The target is GvpO, a gas vesicle synthesis protein from Bacillales, and the sequence used here may be a single domain of it.

Target sequence: MKKVLKEVTEFFTEYVKPPYKITGVQPTEQGWDVEVEVIEEKEYMKAYAKDQMIGVYHAKINKEMELESYTRKSLRSRSSIDCNNE

The site combines a helix face, the exposed edge of a β-sheet and a neighbouring loop. A 66-residue minibinder is modelled across them.

Starting binder sequence: MSDIEKLDEILKEALKRGGPEIAIAIFAAYLIQQQEKNGGTFKLSPEVRALRRKFAKELEEYERSA

The predicted pose of the binder on its target:
Amino acid sequence: MKKVLKEVTEFFTEYVKPPYKITGVQPTEQGWDVEVEVIEEKEYMKAYAKDQMIGVYHAKINKEMELESYTRKSLRSRSSIDCNNE
Amino acid sequence: MSDIEKLDEILKEALKRGGPEIAIAIFAAYLIQQQEKNGGTFKLSPEVRALRRKFAKELEEYERSA
């Protein structure tokens, strides 16, 4: 458990985005399935409003505690500001 | 030349010239591109996992020498 969360946190922090919330950990025959939420921001600084999105990811960790795959399952708005499509 | 071989060379140069933060950002950009290319999914091939392990060792050695 602790090593699984460490691997997921290190991978996402270094290569994706730092985890905002780890929402699920499920043991599997191949290792672990982990659900992670991250805050994703649009880089449209031309508009003075930031738009924050929540990316929901599922990561698969093997029995050697190494991340084998990850998928962005969904992307949702964290706030109701829609004017950041620039 | 394969994209993985090019990435390996780029990471080595970036670590040497720019340090670990820049090298990590380059690797992260590659992973994000692969995820977007595959519709939001990235499966780390054995080659990519091997490169990640090699890069992790290089980062550790960099920190030891600093």
């Amino acid at each position: 458990m602790k090593k699984v969360l460490k691997e997921v946190t290190e991978f996402f922090t270094e290569y994706v985005k730092p985890p905002y919330k780890i929402t699920g950990v499920q043991p599997t025959e191949q290792g672990w399935d982990v659900e992670v939420e991250v805050i994703e921001e649009k880089e449209y600084m031309k508009a003075y409003a930031k738009d924050q999105m929540i990316g929901v990811y599922h990561a698969k960790i093997n029995k050697e505690m190494e991340l084998e795959s990850y998928t962005r399952k969904s992307l949702r708005s964290r706030s109701s500001i829609d004017c950041n499509n620039e | 030349m394969s994209d993985i071989e090019k990435l390996d060379e780029i990471l080595k140069e970036a670590l040497k010239r720019g340090g670990p933060e820049i090298a990590i950002a380059i690797f992260a950009a590659y992973l994000i591109q692969q995820q977007e290319k595959n519709g939001g999914t990235f499966k780390l091939s054995p080659e990519v996992r091997a490169l990640r392990r090699k890069f992790a060792k290089e980062l550790e050695e960099y920190e030891r020498s600093a």

The binder's second helix lays I24, F27, A28 and L31 against the target helix that carries F11 and Y15. Binder residues 40 to 44, mostly a short strand, pair backbone to backbone with the target strand running from E68 to R72. From the binder's third helix, arginines reach target E7 and E66.

All structures and outcomes here are computed rather than measured, with the effect of each swap inferred from how a structure prediction model scores the interface. Each mutant is made from the best design so far, called the working design, and is compared with it.

## Mutant 1: F27→M

F27, in the binder's second helix, rests against target Y15. Swapping it for methionine leaves predicted binding about the same, so the swap is not kept. M27 still meets that tyrosine, although binder L44 loses its contact with target F11. A flexible hydrophobic chain can apparently stand in for the ring.

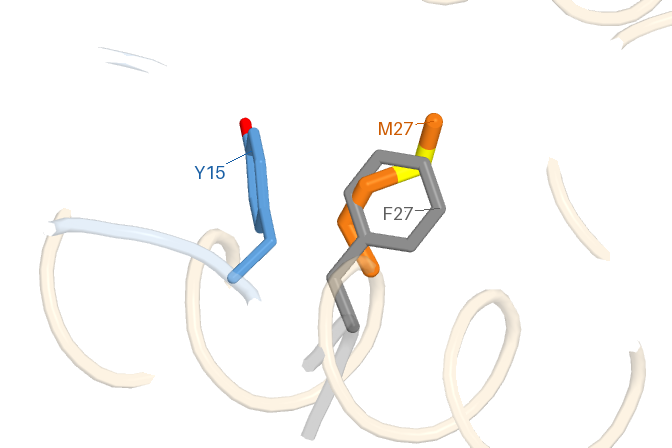
F27→M beside target Y15, with the old side chain in gray, the new one in orange and the target residue in blue. Only one of the repeated predictions is pictured each time, with dashes for its possible hydrogen bonds; the text goes by what most predictions agree on, which may be fewer bonds.

## Mutant 2: F42→V

Valine replaces F42, a binder strand residue that lies against target Y70 and hydrogen-bonds to it, backbone to backbone. The mutant scores above the start and becomes the working design. V42 keeps both interactions, while binder Q35 eases away from the same tyrosine. No new contact explains the gain, but β-branched valine favors strand geometry and may steady the pairing.

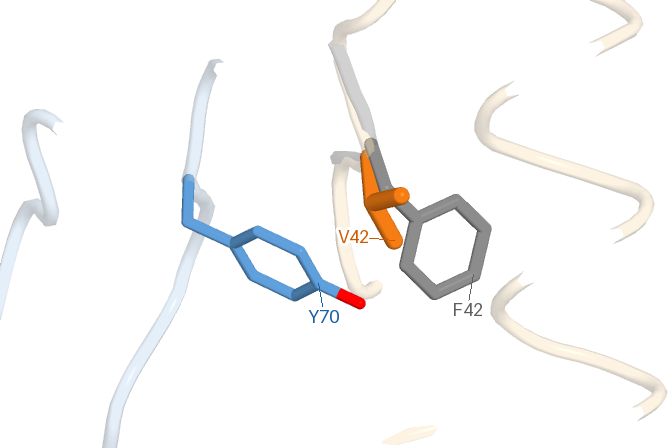
F42→V next to target Y70.

## Mutant 3: F27→M, L31→H, V42→A

Before these swaps, binder F27 touches target Y15, L31 touches target F11 and Y15, and V42 pairs with target Y70. The combination is predicted to impair binding severely and is dropped. The model cannot place the binder with confidence. A polar histidine between aromatic rings and a weak strand former at position 42 are both plausible causes, though neither is tested alone.

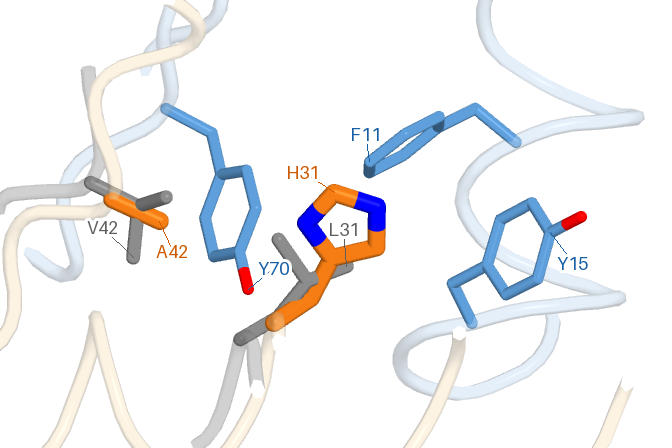
L31→H and V42→A with target F11, Y15 and Y70.

## Mutant 4: Q35→F, A56→R, K57→R

Q35, in the binder's second helix, only grazes target Y57, Y70 and R72, while A56 and K57 in its third helix have no lasting target contact. Together the swaps are predicted to improve binding, and all three enter the working design.

F35 now packs against the residues that glutamine grazed, and R56 forms salt bridges with target E7 and E10. R57 finds no partner. Binder G40 also gains a backbone hydrogen bond to target T71, and T41 packs against that threonine. An aromatic ring suits a patch of tyrosines, and arginine suits paired glutamates, but this mutant cannot divide the credit.

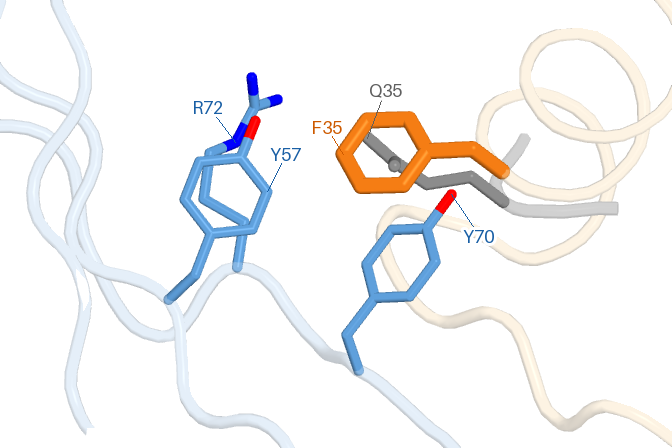
Q35→F among target Y57, Y70 and R72.

## Mutant 5: K43→V

In the binder strand, K43 leans on target S69. With valine there, the mutant scores about level with the working design, and lysine stays. V43 only brushes target E68 and S69, which suggests that the lysine's packing contributes little.

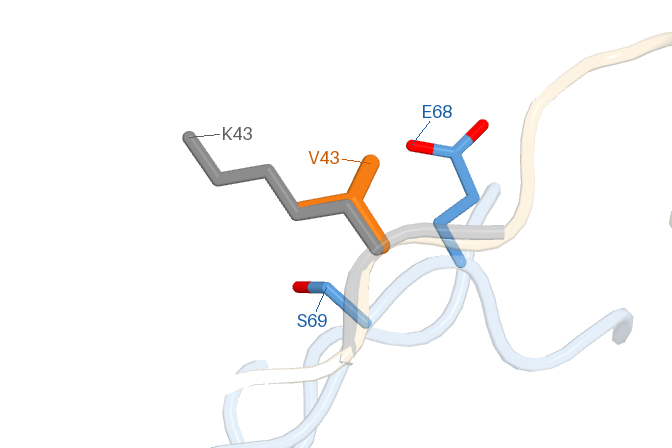
K43→V beside target E68 and S69.

## Mutant 6: L31→E, G40→Q, K43→L

Binder L31 sits against target F11 and Y15, the backbone of G40 hydrogen-bonds to target T71 and R72, and K43 touches target S69. With all three swapped, the mutant scores far below the working design and is discarded. No reliable binding arrangement emerges. Burying glutamate against aromatic rings is probably costly, and the loop may need glycine's flexibility, but the effects cannot be separated.

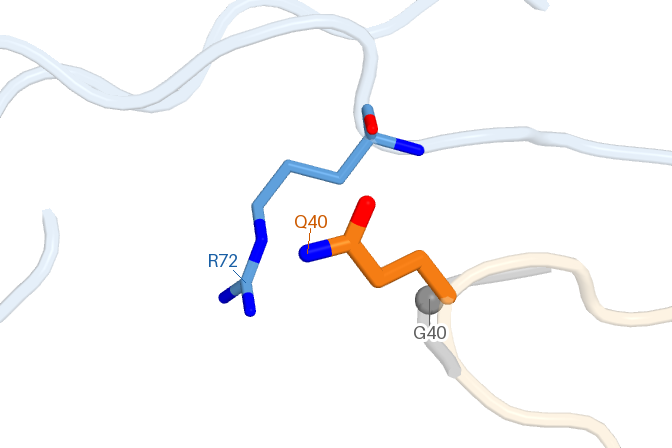
G40→Q near target R72.

## Mutant 7: I32→R

I32 belongs to the binder's second helix but makes no consistent target contact. Arginine here brings no appreciable change in predicted binding and is not adopted. R32 comes close to target K17, a meeting of like charges that seems to cost little, perhaps because both chains are flexible.

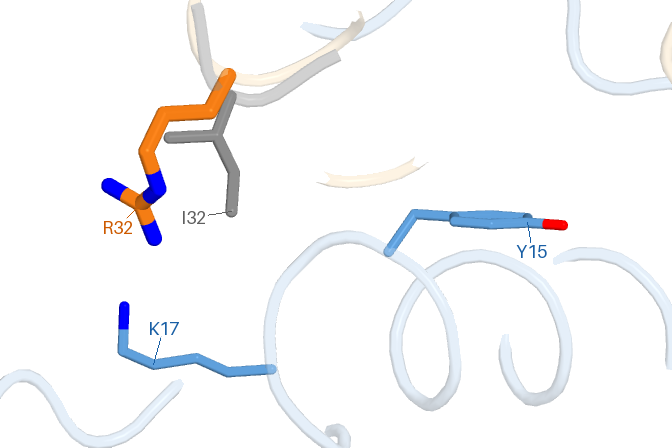
I32→R with target Y15 and K17.

## Mutant 8: A66→Q

Glutamine replaces A66, the binder's last residue, which has no steady partner on the target. The swap is predicted to improve binding greatly, and the mutant becomes the working design. Q66 has no steady partner either, so the contacts do not explain this result.

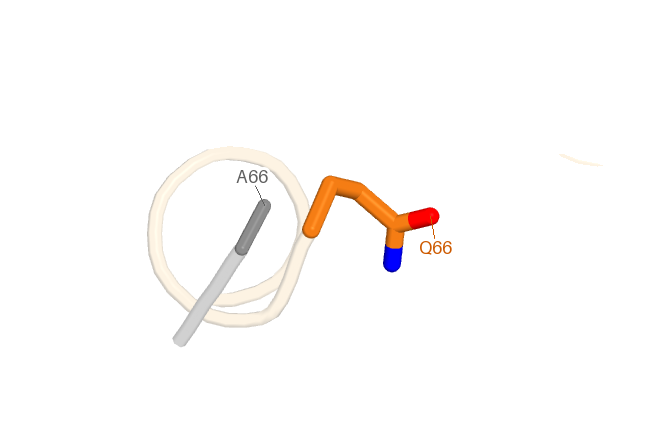
A66→Q, with no target residue close enough to draw.

## Mutant 9: K16→R

K16 lies in the binder's first helix, away from the interface. The arginine mutant scores much like the working design and is set aside. R16 also stays clear of the target and keeps the same charge, which probably explains the lack of effect.

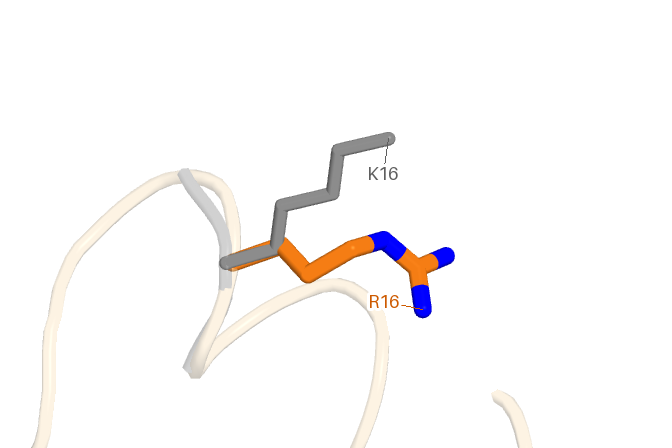
K16→R, with no target residue in range.

## Mutant 10: K54→R

The same swap is made at K54, a residue of the binder's third helix that does not engage the target. Predicted binding hardly moves, so lysine remains. R54 makes no stable contact, although its neighbour R53 reaches target E66. An arginine on this helix presumably needs to face an acidic partner to help.

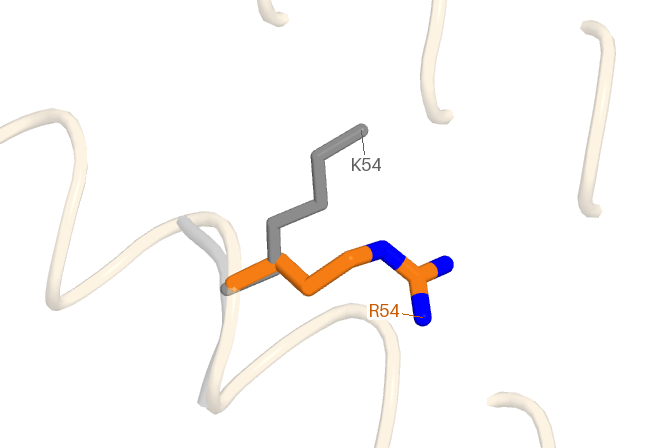
K54→R, with no target residue near enough to show.

## Mutant 11: K6→L

Leucine takes the place of K6, in the binder's first helix and out of contact with the target. The score is essentially unchanged, and the swap is not carried forward. L6 is also out of contact, so this charge appears to matter little to the interface.

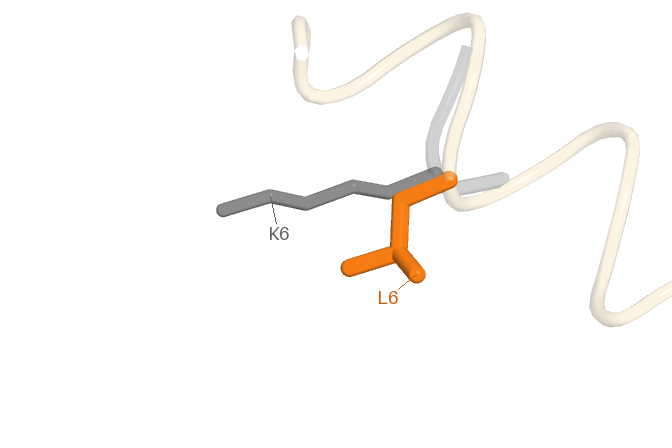
K6→L, with no target residue nearby.

## Mutant 12: R56→F

Binder R56 forms salt bridges with target E7 and E10. Swapping it for phenylalanine puts the mutant far below the working design, and arginine is retained. The binder adopts a different pose, with F56 against target K63, E64 and M65. A ring cannot replace the charge pairing and may favor another surface, suggesting that R56 helps hold the binder in position.

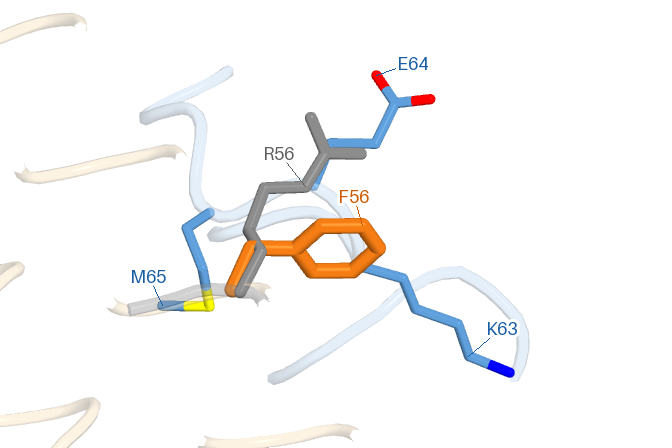
R56→F with target K63, E64 and M65, the old binder laid onto the new pose.

## Mutant 13: F35→V

The ring of binder F35 nestles against target Y57, Y70 and R72. Valine in its place is predicted to impair binding sharply and is rejected. V35 keeps only a faint contact with target Y70. Hydrophobic character alone seems insufficient, and the position probably needs the reach and broad face of a ring.

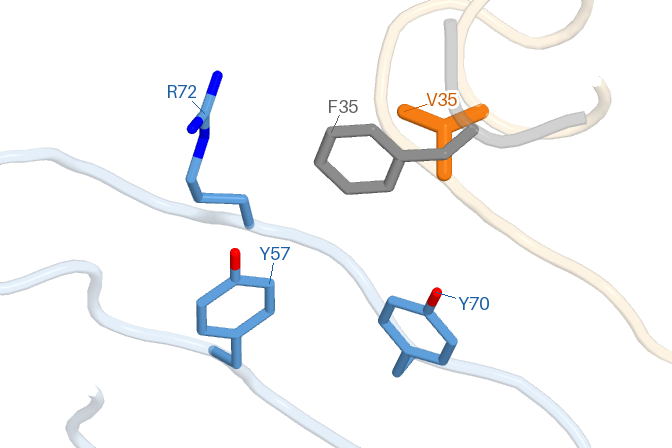
F35→V facing target Y57, Y70 and R72.

## Mutant 14: F27→M, A28→L, R56→D

Binder F27 and A28 both touch target Y15, while R56 pairs with target E7 and E10. This mutant scores far below the working design and goes no further. Its placement on the target is uncertain. Aspartate would face two like charges, and leucine may crowd the tyrosine where alanine fits. Either could contribute, whereas F27→M alone makes little difference in the starting design.

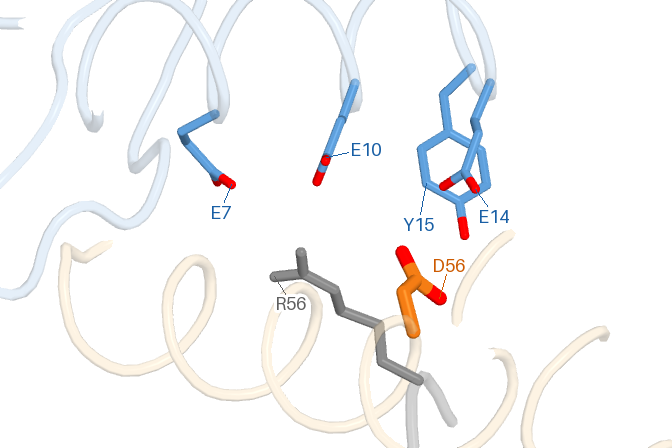
R56→D with target E7, E10, E14 and Y15, the mutant laid onto the earlier design's pose.

## Mutant 15: R49→W

R49, in the binder's third helix, makes salt bridges with target E66 and E68 and also packs against the latter. Tryptophan is predicted to impair binding greatly, so the working design stands. W49 preserves the packing but loses both salt bridges. This acidic patch apparently needs positive charge more than bulk.

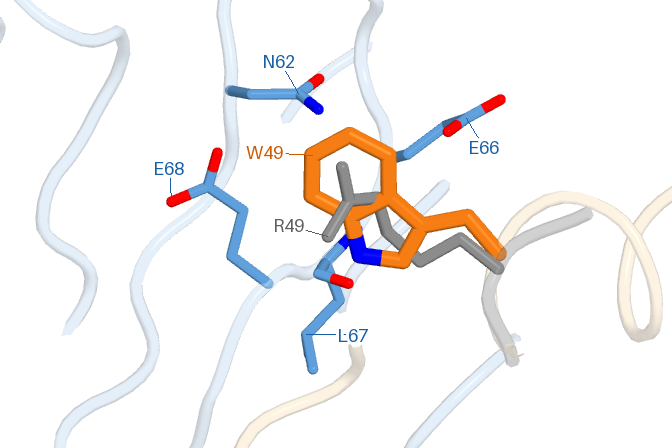
R49→W amid target N62, E66, L67 and E68.

## Mutant 16: F27→M, R49→F, R53→E

In the working design, F27 contacts target Y15, R49 pairs with target E66 and E68, and R53 packs and pairs with target E66. The three swaps send the score far below that of the working design, and none is kept. No dependable pose is found. A likely reason is that two positive charges vanish from beside the acidic loop and a negative one arrives, though the share due to R53→E is unknown.

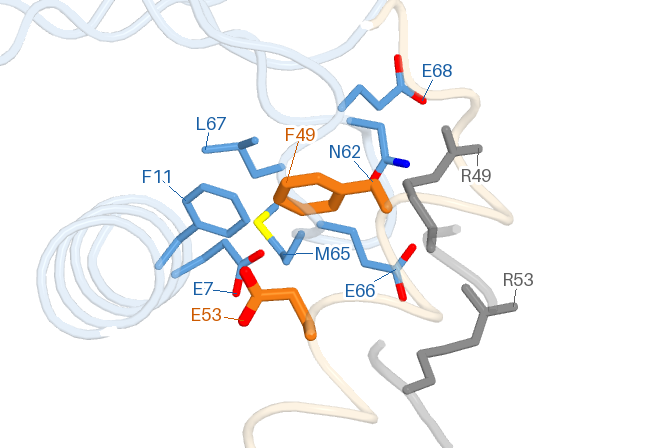
R49→F and R53→E near target residues including E66 and E68, the mutant laid onto the earlier design's pose.

## Mutant 17: I24→F, F35→A, F55→Y

Binder I24 rests on target Y15, F55 skims the same ring, and F35 covers target Y57, Y70 and R72. These swaps are predicted to impair binding heavily and are abandoned.

F24 touches target E14 and Y15, A35 scarcely reaches target Y70, and Y55 has no lasting contact. The binder's arginines also rearrange: R52 gains a salt bridge to target E14 and packing on Y15, R49 packs against target E66, and R56 loses its bridge to target E7. Removing the F35 ring is a plausible cause, given the F35→V result, but the other swaps may contribute.

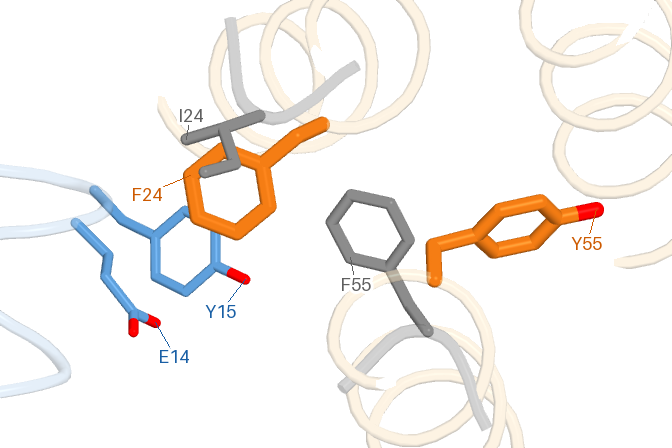
I24→F and F55→Y beside target E14 and Y15.

## Mutant 18: F55→L

F55, in the binder's third helix, makes only a glancing contact with target Y15. The leucine mutant scores below the working design, so phenylalanine stays. L55 touches the tyrosine just as lightly, leaving the drop unexplained by target contacts. The ring may instead support the binder's own fold.

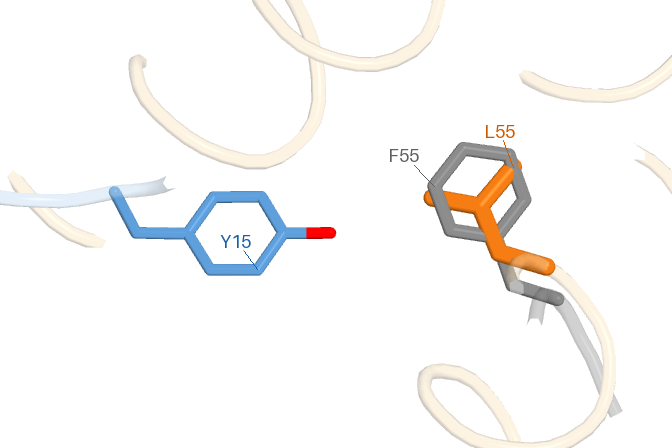
F55→L near target Y15.

## Mutant 19: L44→F

In the binder strand, L44 packs against target F11 and E68 and shares a backbone hydrogen bond with the latter. Phenylalanine is predicted to impair binding and is not kept. F44 retains these interactions and adds target L67 and Y70, but binder R49 loses its salt bridge to target E68. The larger ring may gain packing at the expense of a more useful charge pair.

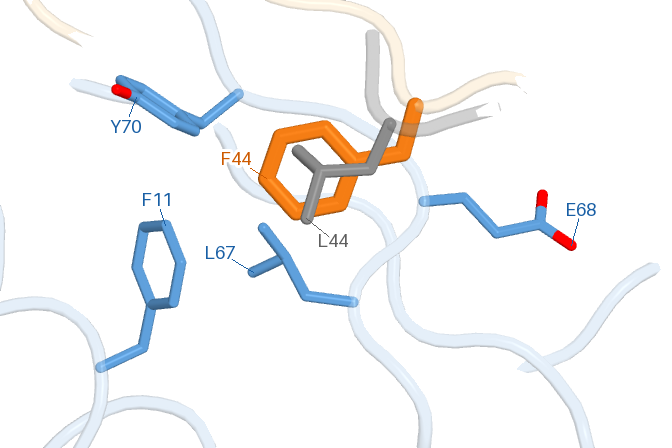
L44→F with target F11, L67, E68 and Y70.

## What the predictions favor

The best design is mutant 8, which carries Q35→F, F42→V, A56→R, K57→R and A66→Q and scores far above the start, with a confidently predicted interface.

Final binder sequence: MSDIEKLDEILKEALKRGGPEIAIAIFAAYLIQQFEKNGGTVKLSPEVRALRRKFRRELEEYERSQ

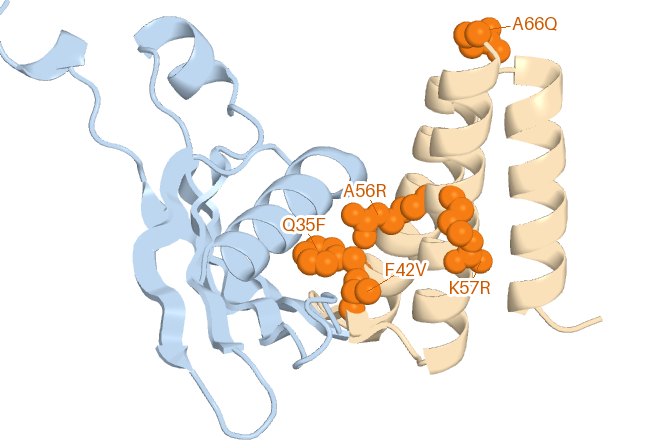
The final complex, with the target in pale blue, the binder in pale orange and side chains that differ from the start as orange spheres.

The predictions favor a binder that extends the target's sheet through the backbones of G40, V42 and L44. Valine at 42 and leucine at 44 both score above phenylalanine, while position 43 accepts lysine or valine. Next to the strand, binder position 35 favors a large aromatic side chain to cover target Y57, Y70 and R72.

Around target F11 and Y15, the favored binder presents a nonpolar face of I24, F27, A28 and L31, with methionine tolerated at 27. Polar residues at 31 and extra bulk at 28 look risky, though that evidence comes only from combined swaps.

The target's glutamates call for positive partners: binder R49 and R53 at the patch around target E66, R52 at target E7, and R56 between target E7 and E10. Single swaps support this most directly at 49 and 56, where aromatic replacements score far lower. Binder F55 and Q66 are also favored, for reasons the target contacts do not reveal. The predictions argue against shrinking the ring at 35, enlarging the side chains at 42 and 44, and trading the interface arginines for aromatic or acidic residues.